# Pairing a minibinder with a strand edge of FAP9

An exposed β-strand edge poses a double chemical problem: its backbone needs hydrogen-bond partners in register, while the mix of greasy and charged side chains around it needs a complementary surface. The target here was FAP9, a Ras superfamily GTPase-like flagellar protein, and the binder had 70 residues.

Target sequence: MSSNNRALKIVVCGPVKGGKTSIANFIAGQTEQIGTGNRIYEPTVGVRILECEKQPGITGNKVPVEIWDVSGDQAFESCWPAIMKGVDGVMLVYNPEIPTHDIEVGIWFDQFVKRPKLDNRQCQVIAHRASPTPAPRSRLPPKLASLSGNILHTNFASVSQVITGFEDFLREVHQASMTQLRK

Starting binder: MRTREEREALARELLDDVIEALKAKGIPPDGAEIRPDDDGYHFSLYFPGSDDPRVQAIHLFVVLERYERR

The two are predicted to dock like this:
Amino acid sequence: MSSNNRALKIVVCGPVKGGKTSIANFIAGQTEQIGTGNRIYEPTVGVRILECEKQPGITGNKVPVEIWDVSGDQAFESCWPAIMKGVDGVMLVYNPEIPTHDIEVGIWFDQFVKRPKLDNRQCQVIAHRASPTPAPRSRLPPKLASLSGNILHTNFASVSQVITGFEDFLREVHQASMTQLRK
Amino acid sequence: MRTREEREALARELLDDVIEALKAKGIPPDGAEIRPDDDGYHFSLYFPGSDDPRVQAIHLFVVLERYERR
């Protein structure tokens, strides 16, 4: 009965140059390091779908996961509702060291989280810094205030933190899908 | 996870969903094509009845990464 469960669909999105593709590649197991990806995203690439198997949390069997790495190019905005169909979770990735990202990530939050009415447990924010040195803690963009408990602060040296954070996020997404079947 | 056939079915389903999203916005395409490539699928959606003097199109490349090794 449960052996052919559908894959959990995780959309990864955010402003250009926020590091979302490097994060997606690392989580999918295509790279062993964050921030070393050299796949430059052209404006003409709309979405990349990465198939993998991941544990929801620390225990249990791996489940199939699709990571949908969505272009930061807003020229594809008209296609976003189709990309979001059947989404189980969203990862919002931005770089707090880029001043425009605080405003831009709010736009992505509105379109990928608020408009689809996702539960907070279905959204993980990643404030990703390219710098390898510790940076001052940035303030959370005001639009993302409701997600204050769902933020990872990362840099390219944060390998285990990203893995653990994704596994915890996937557990929440998996449980939310089962809760939606209740009552 | 997905076989080649299942990935092709995903791409065709996604194209249909894109067309439906465009219809819901009141901008239905007059034509649509899907063309396979080594790494994925190119969607081309055409709007020849546009007020724009040239036919406008949306070209979306959907990459479907393989993670298995040879």

The binder laid its third strand along the target's Gly46 to Ile49, and its first helix across the target's Trp68 and the helical stretch from Ser78 to Ala82. Nothing was measured in a lab; every structure and every effect came from computational prediction.

## 1. F61I

The binder's Phe61, on the pairing strand, lay against the target's Val45 and made backbone hydrogen bonds to Gly46 and Val47. With isoleucine there, predicted affinity was neither raised nor lowered, and the starting sequence remained the working design.

Ile61 kept the Val45 contact but lost the bond to Gly46. Elsewhere, the binder's Arg7 paired with the target's Glu51 and its Ile58 met Phe76, which may have compensated.

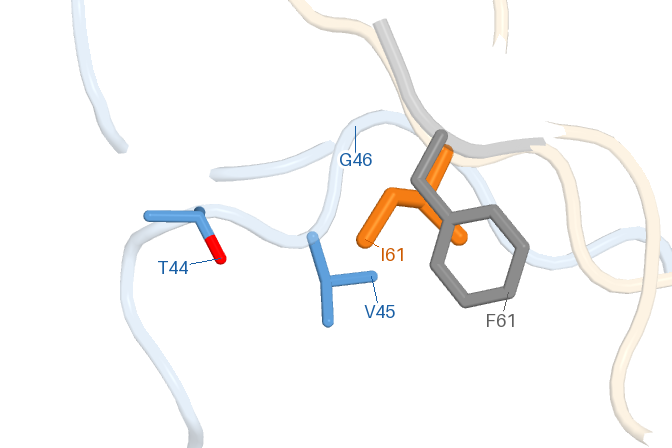
F61I beside the target's Thr44, Val45 and Gly46, with the old side chain gray, the new one orange and target residues blue. Dashes in these pictures mark polar contacts in a single prediction; the text counts only contacts that most of the models share.

## 2. F61Y

This mutant added a hydroxyl to the same ring over the target's Val45. It yielded a tighter predicted binder and became the working design.

Tyr61 kept the Val45 contact and both backbone bonds. A polar tip may suit a partly exposed ring, but no new contact explained the gain.

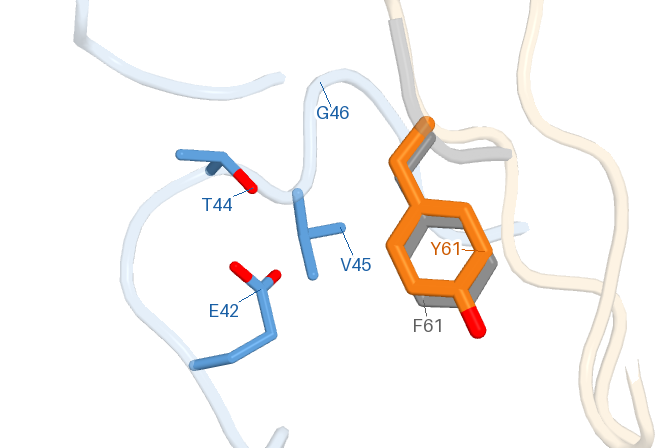
F61Y with the target's Glu42, Thr44, Val45 and Gly46.

## 3. D17E

Asp17, on the binder's first helix, touched the target's Ala82 and formed a salt bridge with Lys85. When it was lengthened to glutamate, predicted binding went down, and the change was dropped.

Glu17 had the same partners, so the contacts gave no explanation. Possibly the longer, more flexible chain cost more to hold in place.

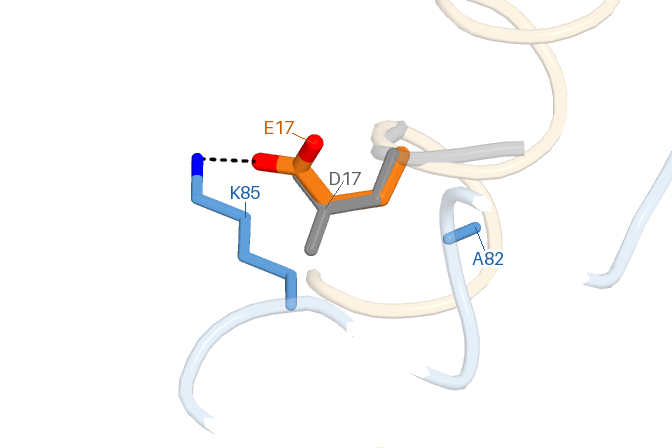
D17E with the target's Ala82 and Lys85.

## 4. R69S

Arg69, in the binder's tail, had no consistent partner on the target. Serine there registered as a predicted affinity gain and joined Tyr61 in the working design.

Ser69 only grazed the target's Lys62. The binder's Tyr67 gained a contact with the target's Ala28, while its Arg2 lost a backbone hydrogen bond to Glu51. Removing a positive charge near Lys62 may have let the tail settle.

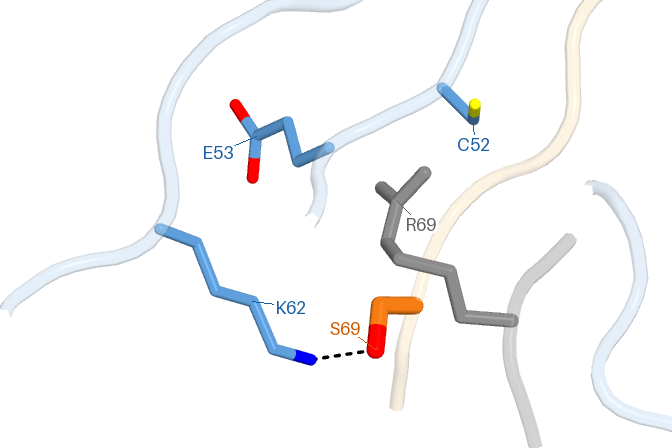
R69S with the target's Cys52, Glu53 and Lys62.

## 5. V18I and A21I

Consider two enlargements on the binder's helix, where Val18 rested on the target's Cys79 and Ala82, and Ala21 on Pro81. Relative to the working design, predicted affinity was lowered, and neither change was kept.

Both isoleucines retained those partners, and the binder gained contacts from Leu14 to the target's Ile83 and from Tyr67 to Gln30. However, its Lys25 left the target's Ser78, and its Asp17 stopped nestling against Lys85. The added bulk probably shifted the helix.

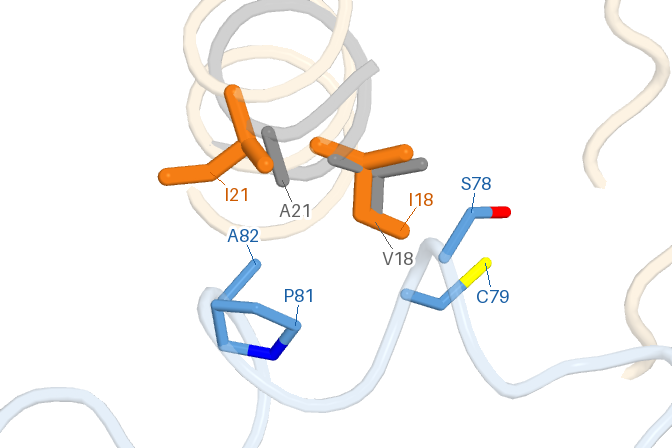
V18I and A21I with the target's Ser78, Cys79, Pro81 and Ala82.

## 6. K25R

The binder's Lys25 leaned on the target's Ser78, near the like charge of Arg115. Arginine yielded a binder predicted to be equivalent to the working design, which stayed as it was.

Arg25 kept the Ser78 contact without the close approach to Arg115, and the binder's Tyr67 hydrogen-bonded to the target's Gln30. Either long, basic side chain apparently served here.

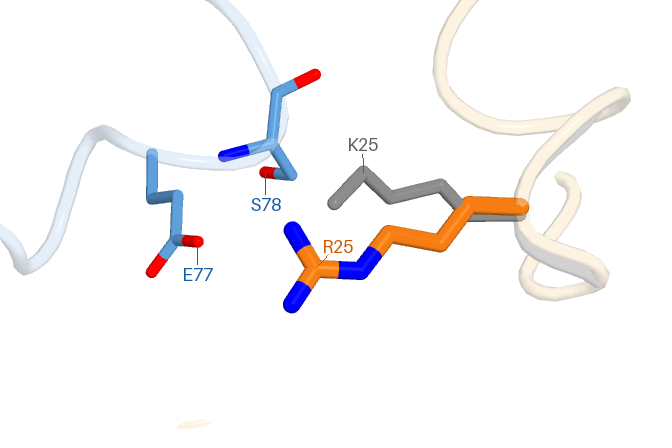
K25R with the target's Glu77 and Ser78.

## 7. A21I

This mutant changed only the binder's Ala21, whose methyl group faced the target's Pro81. Predicted binding went down sharply, and alanine stayed.

Ile21 reached both Pro81 and Ala82, and the binder's Leu14 again met the target's Ile83, but its Lys25 again lost Ser78. A branched side chain probably wedged the helices out of their fit. This change alone could account for the loss in mutant 5, where Ile18 may have softened the damage.

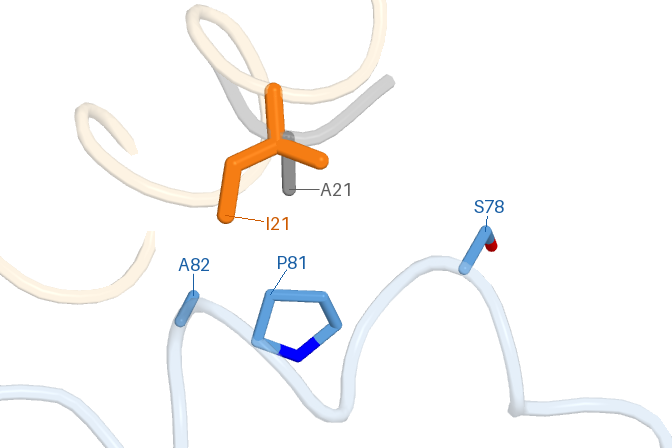
A21I with the target's Ser78, Pro81 and Ala82.

## 8. V63K and L64F

On the binder's strand, Val63 touched the target's Arg48 and made backbone bonds to Val47 and Ile49, while Leu64 lay against Ile49. Lysine and phenylalanine together brought a predicted affinity gain, and both entered the working design.

Lys63 kept the backbone bonds and traded the Arg48 contact for a salt bridge to the target's Glu42, while Phe64 covered Ile49. The binder's Tyr67 bonded to the target's Gln30, and its Arg2 lost a salt bridge to Glu51. Either the new charge pair or the broader hydrophobic face could have helped; this mutant could not separate them.

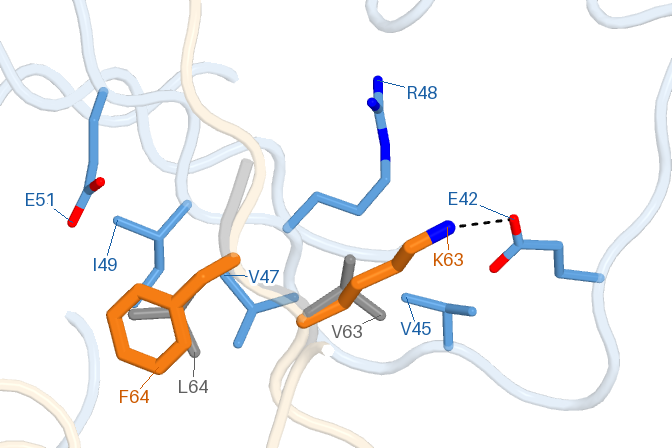
V63K and L64F with the target's Glu42, Val45, Val47, Arg48, Ile49 and Glu51.

## 9. P36A

Pro36, on the binder's first strand, had no regular contact with the target. With alanine, predicted affinity was essentially unchanged, and proline was retained.

Ala36 also stayed clear of the target, and the fold apparently did not need proline's rigidity.

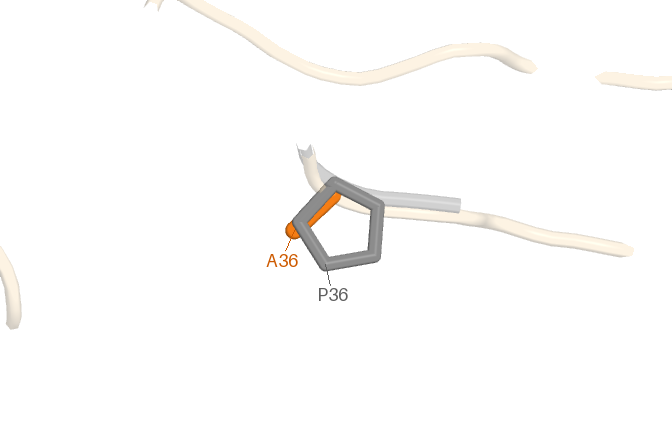
P36A, with no target residue near enough to be drawn.

## 10. F64D

Here aspartate replaced the binder's Phe64, the ring lying against the target's Ile49. This yielded a far looser predicted binder and was discarded.

Asp64 scarcely reached Ile49. The binder's Met1 lost the target's Glu51 and Cys52, and its Arg7 lost a salt bridge to Glu51. New contacts from its Lys63, Glu65 and Arg66 did not compensate. A short carboxylate probably left a hydrophobic patch poorly covered while placing charge beside the target's acidic Glu51.

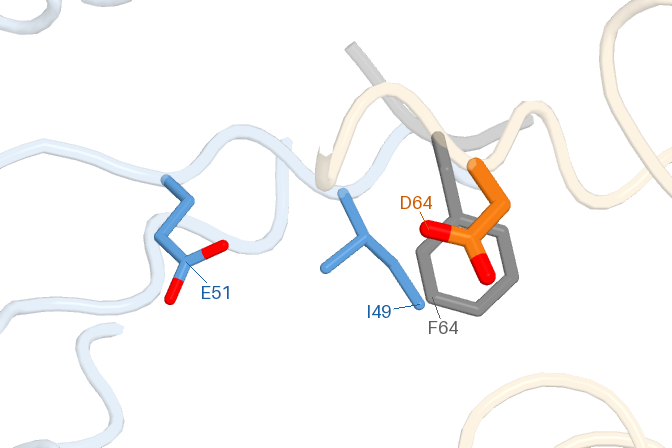
F64D with the target's Ile49 and Glu51.

## 11. K63Q

Glutamine removed the charge from the binder's Lys63, which had paired with the target's Glu42. Predicted binding stayed put, and lysine was kept.

Gln63 preserved the backbone bonds and leaned on the target's Arg48, which the binder's Glu65 no longer lay against. The Glu42 bridge therefore seemed dispensable. That hinted at Phe64 as the source of the gain in mutant 8, although lysine and glutamine might both outdo valine.

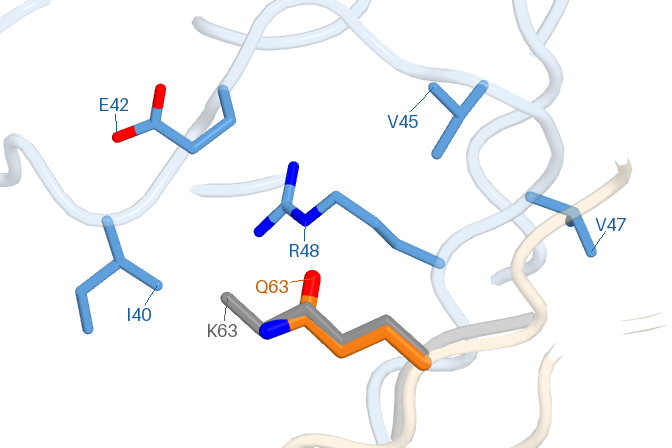
K63Q with the target's Ile40, Glu42, Val45, Val47 and Arg48.

## 12. S69Y

The binder's Ser69 only brushed the target's Glu53 and Lys62. Tyrosine registered no real effect on predicted affinity, so serine remained.

Tyr69 made the same glancing contacts. With small and large neutral residues equivalent, the earlier gain more likely came from losing arginine than from reducing size.

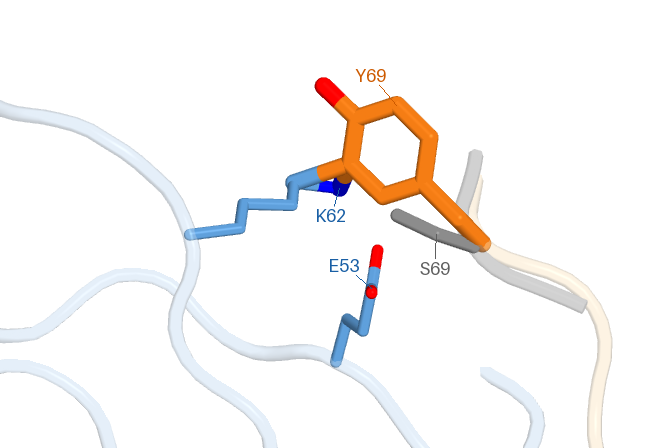
S69Y with the target's Glu53 and Lys62.

## 13. R66H

Consider histidine in place of the binder's Arg66, which formed a salt bridge with the target's Glu51. Predicted affinity neither rose nor fell, and the change was not adopted.

His66 hardly touched Glu51. The bridge may have been worth little because water competes well for exposed charges.

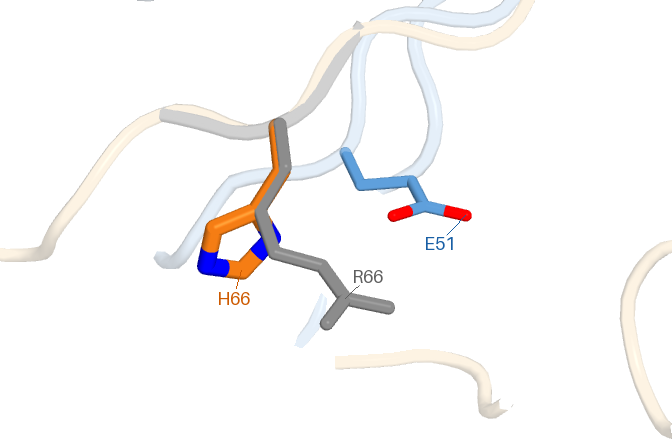
R66H with the target's Glu51.

## 14. V18E and A21L

This mutant put glutamate at the binder's Val18, against the target's Cys79 and Ala82, and leucine at Ala21, against Pro81. It yielded a looser predicted binder and was set aside.

Glu18 held only Cys79, while Leu21 spread over Pro81 and Ala82. The binder's Leu14 exchanged the target's Trp68 for Ile83, its Asp17 lost Ala82, and its Lys25 lost Ser78. The shift resembled those seen with Ile21, suggesting crowding, but a charge on this nonpolar face could also have contributed.

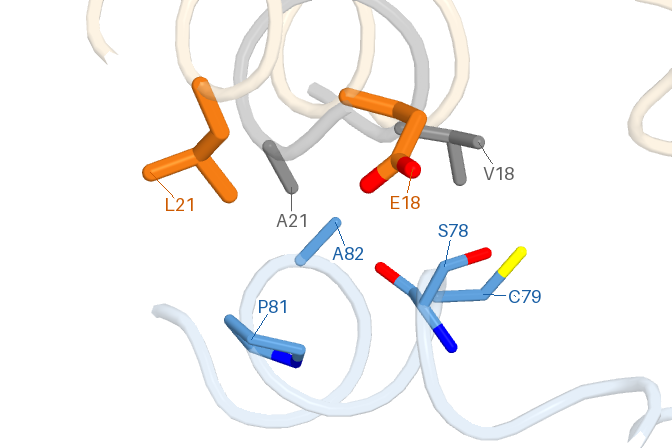
V18E and A21L with the target's Ser78, Cys79, Pro81 and Ala82.

## 15. F64M and E65M

The binder's Phe64 covered the target's Ile49, while its Glu65 touched Leu50, formed a salt bridge with Arg48 and made backbone bonds to Ile49 and Glu51. With methionine at both positions, predicted binding went down, and neither was kept.

The Ile49 and Leu50 contacts and the backbone bonds survived, but the Arg48 bridge did not. The binder's Lys63 moved from the target's Glu42 to Arg48, and its Arg2 regained Glu51. Losing the ring, the acid or both could explain the decline.

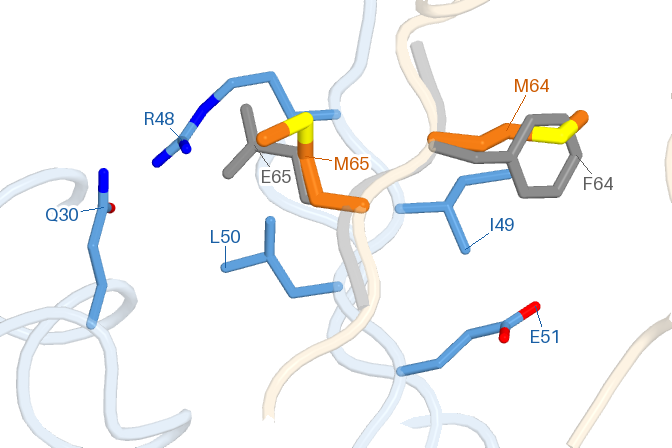
F64M and E65M with the target's Gln30, Arg48, Ile49, Leu50 and Glu51.

## 16. I27V

Ile27, in a binder loop, just skimmed the target's Ser78. Trimming it to valine had no clear effect on predicted affinity, and isoleucine stayed.

Val27 made no lasting target contact, so that light touch had probably contributed little.

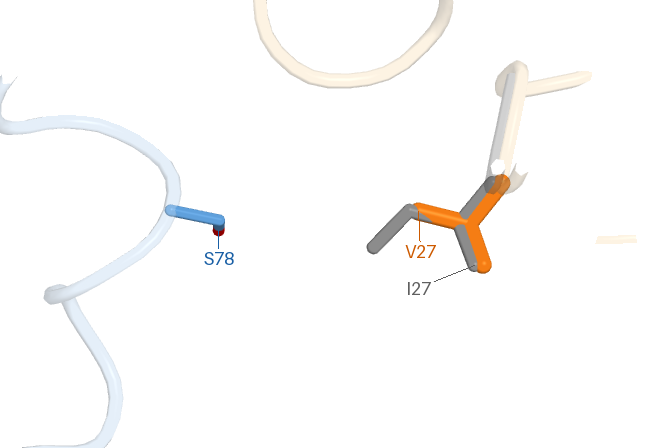
I27V with the target's Ser78.

## 17. R66A

Alanine cut back the binder's Arg66, the salt-bridge partner of the target's Glu51. Predicted affinity was neither raised nor lowered, leaving the working design unchanged.

Ala66 only grazed Glu51, and the binder's Met1 lost the target's Glu51 and Cys52. As with histidine, the bridge appeared expendable.

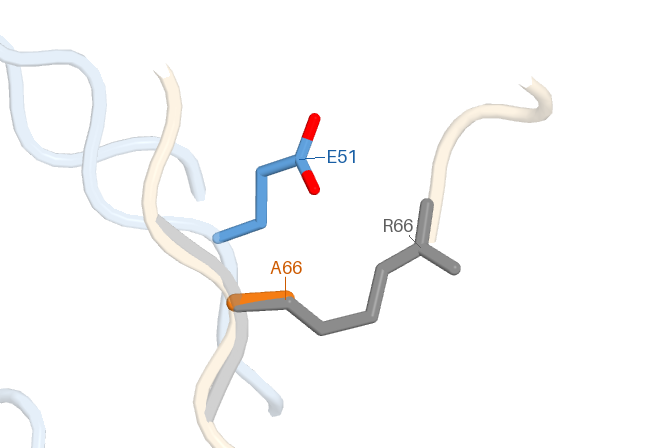
R66A with the target's Glu51.

## What FAP9 wanted from a binder

The best design carried F61Y, V63K, L64F and R69S. It was predicted to bind far better than the start, with a confidently modelled interface.

Final binder: MRTREEREALARELLDDVIEALKAKGIPPDGAEIRPDDDGYHFSLYFPGSDDPRVQAIHLYVKFERYESR

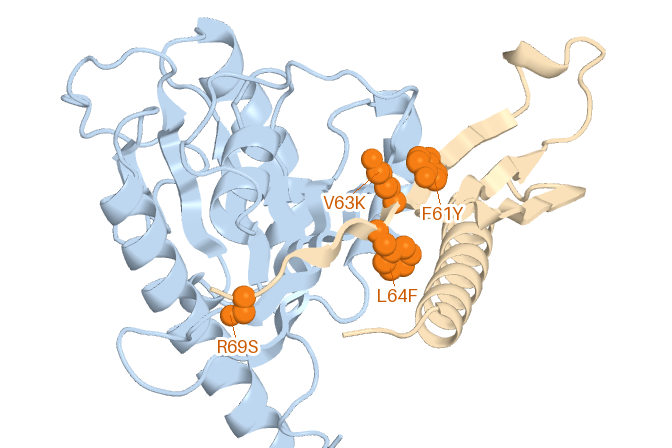
The final complex, with the target pale blue, the binder pale orange and side chains that differ from the start as orange spheres.

The predictions favored a binder strand paired along the target's Gly46 to Glu51, with hydrophobic residues at 60, 62 and 64 facing Phe76, Val47 and Ile49. They favored tyrosine at 61 over the target's Val45, and supported keeping Phe64 together with Glu65, the partner of the target's Arg48. Lysine or glutamine served at 63, and a neutral residue did better than arginine at 69.

On the binder's helix, Leu10 and Leu14 covered the target's Trp68, and the predictions favored keeping Val18, a small Ala21 against the target's Pro81, and the short Asp17 beside its Lys85. Binder positions 25, 27, 36 and 66 tolerated the changes tried. The things to avoid were bulk at 21, where extra contacts came with weaker predicted binding, and an acid at 64.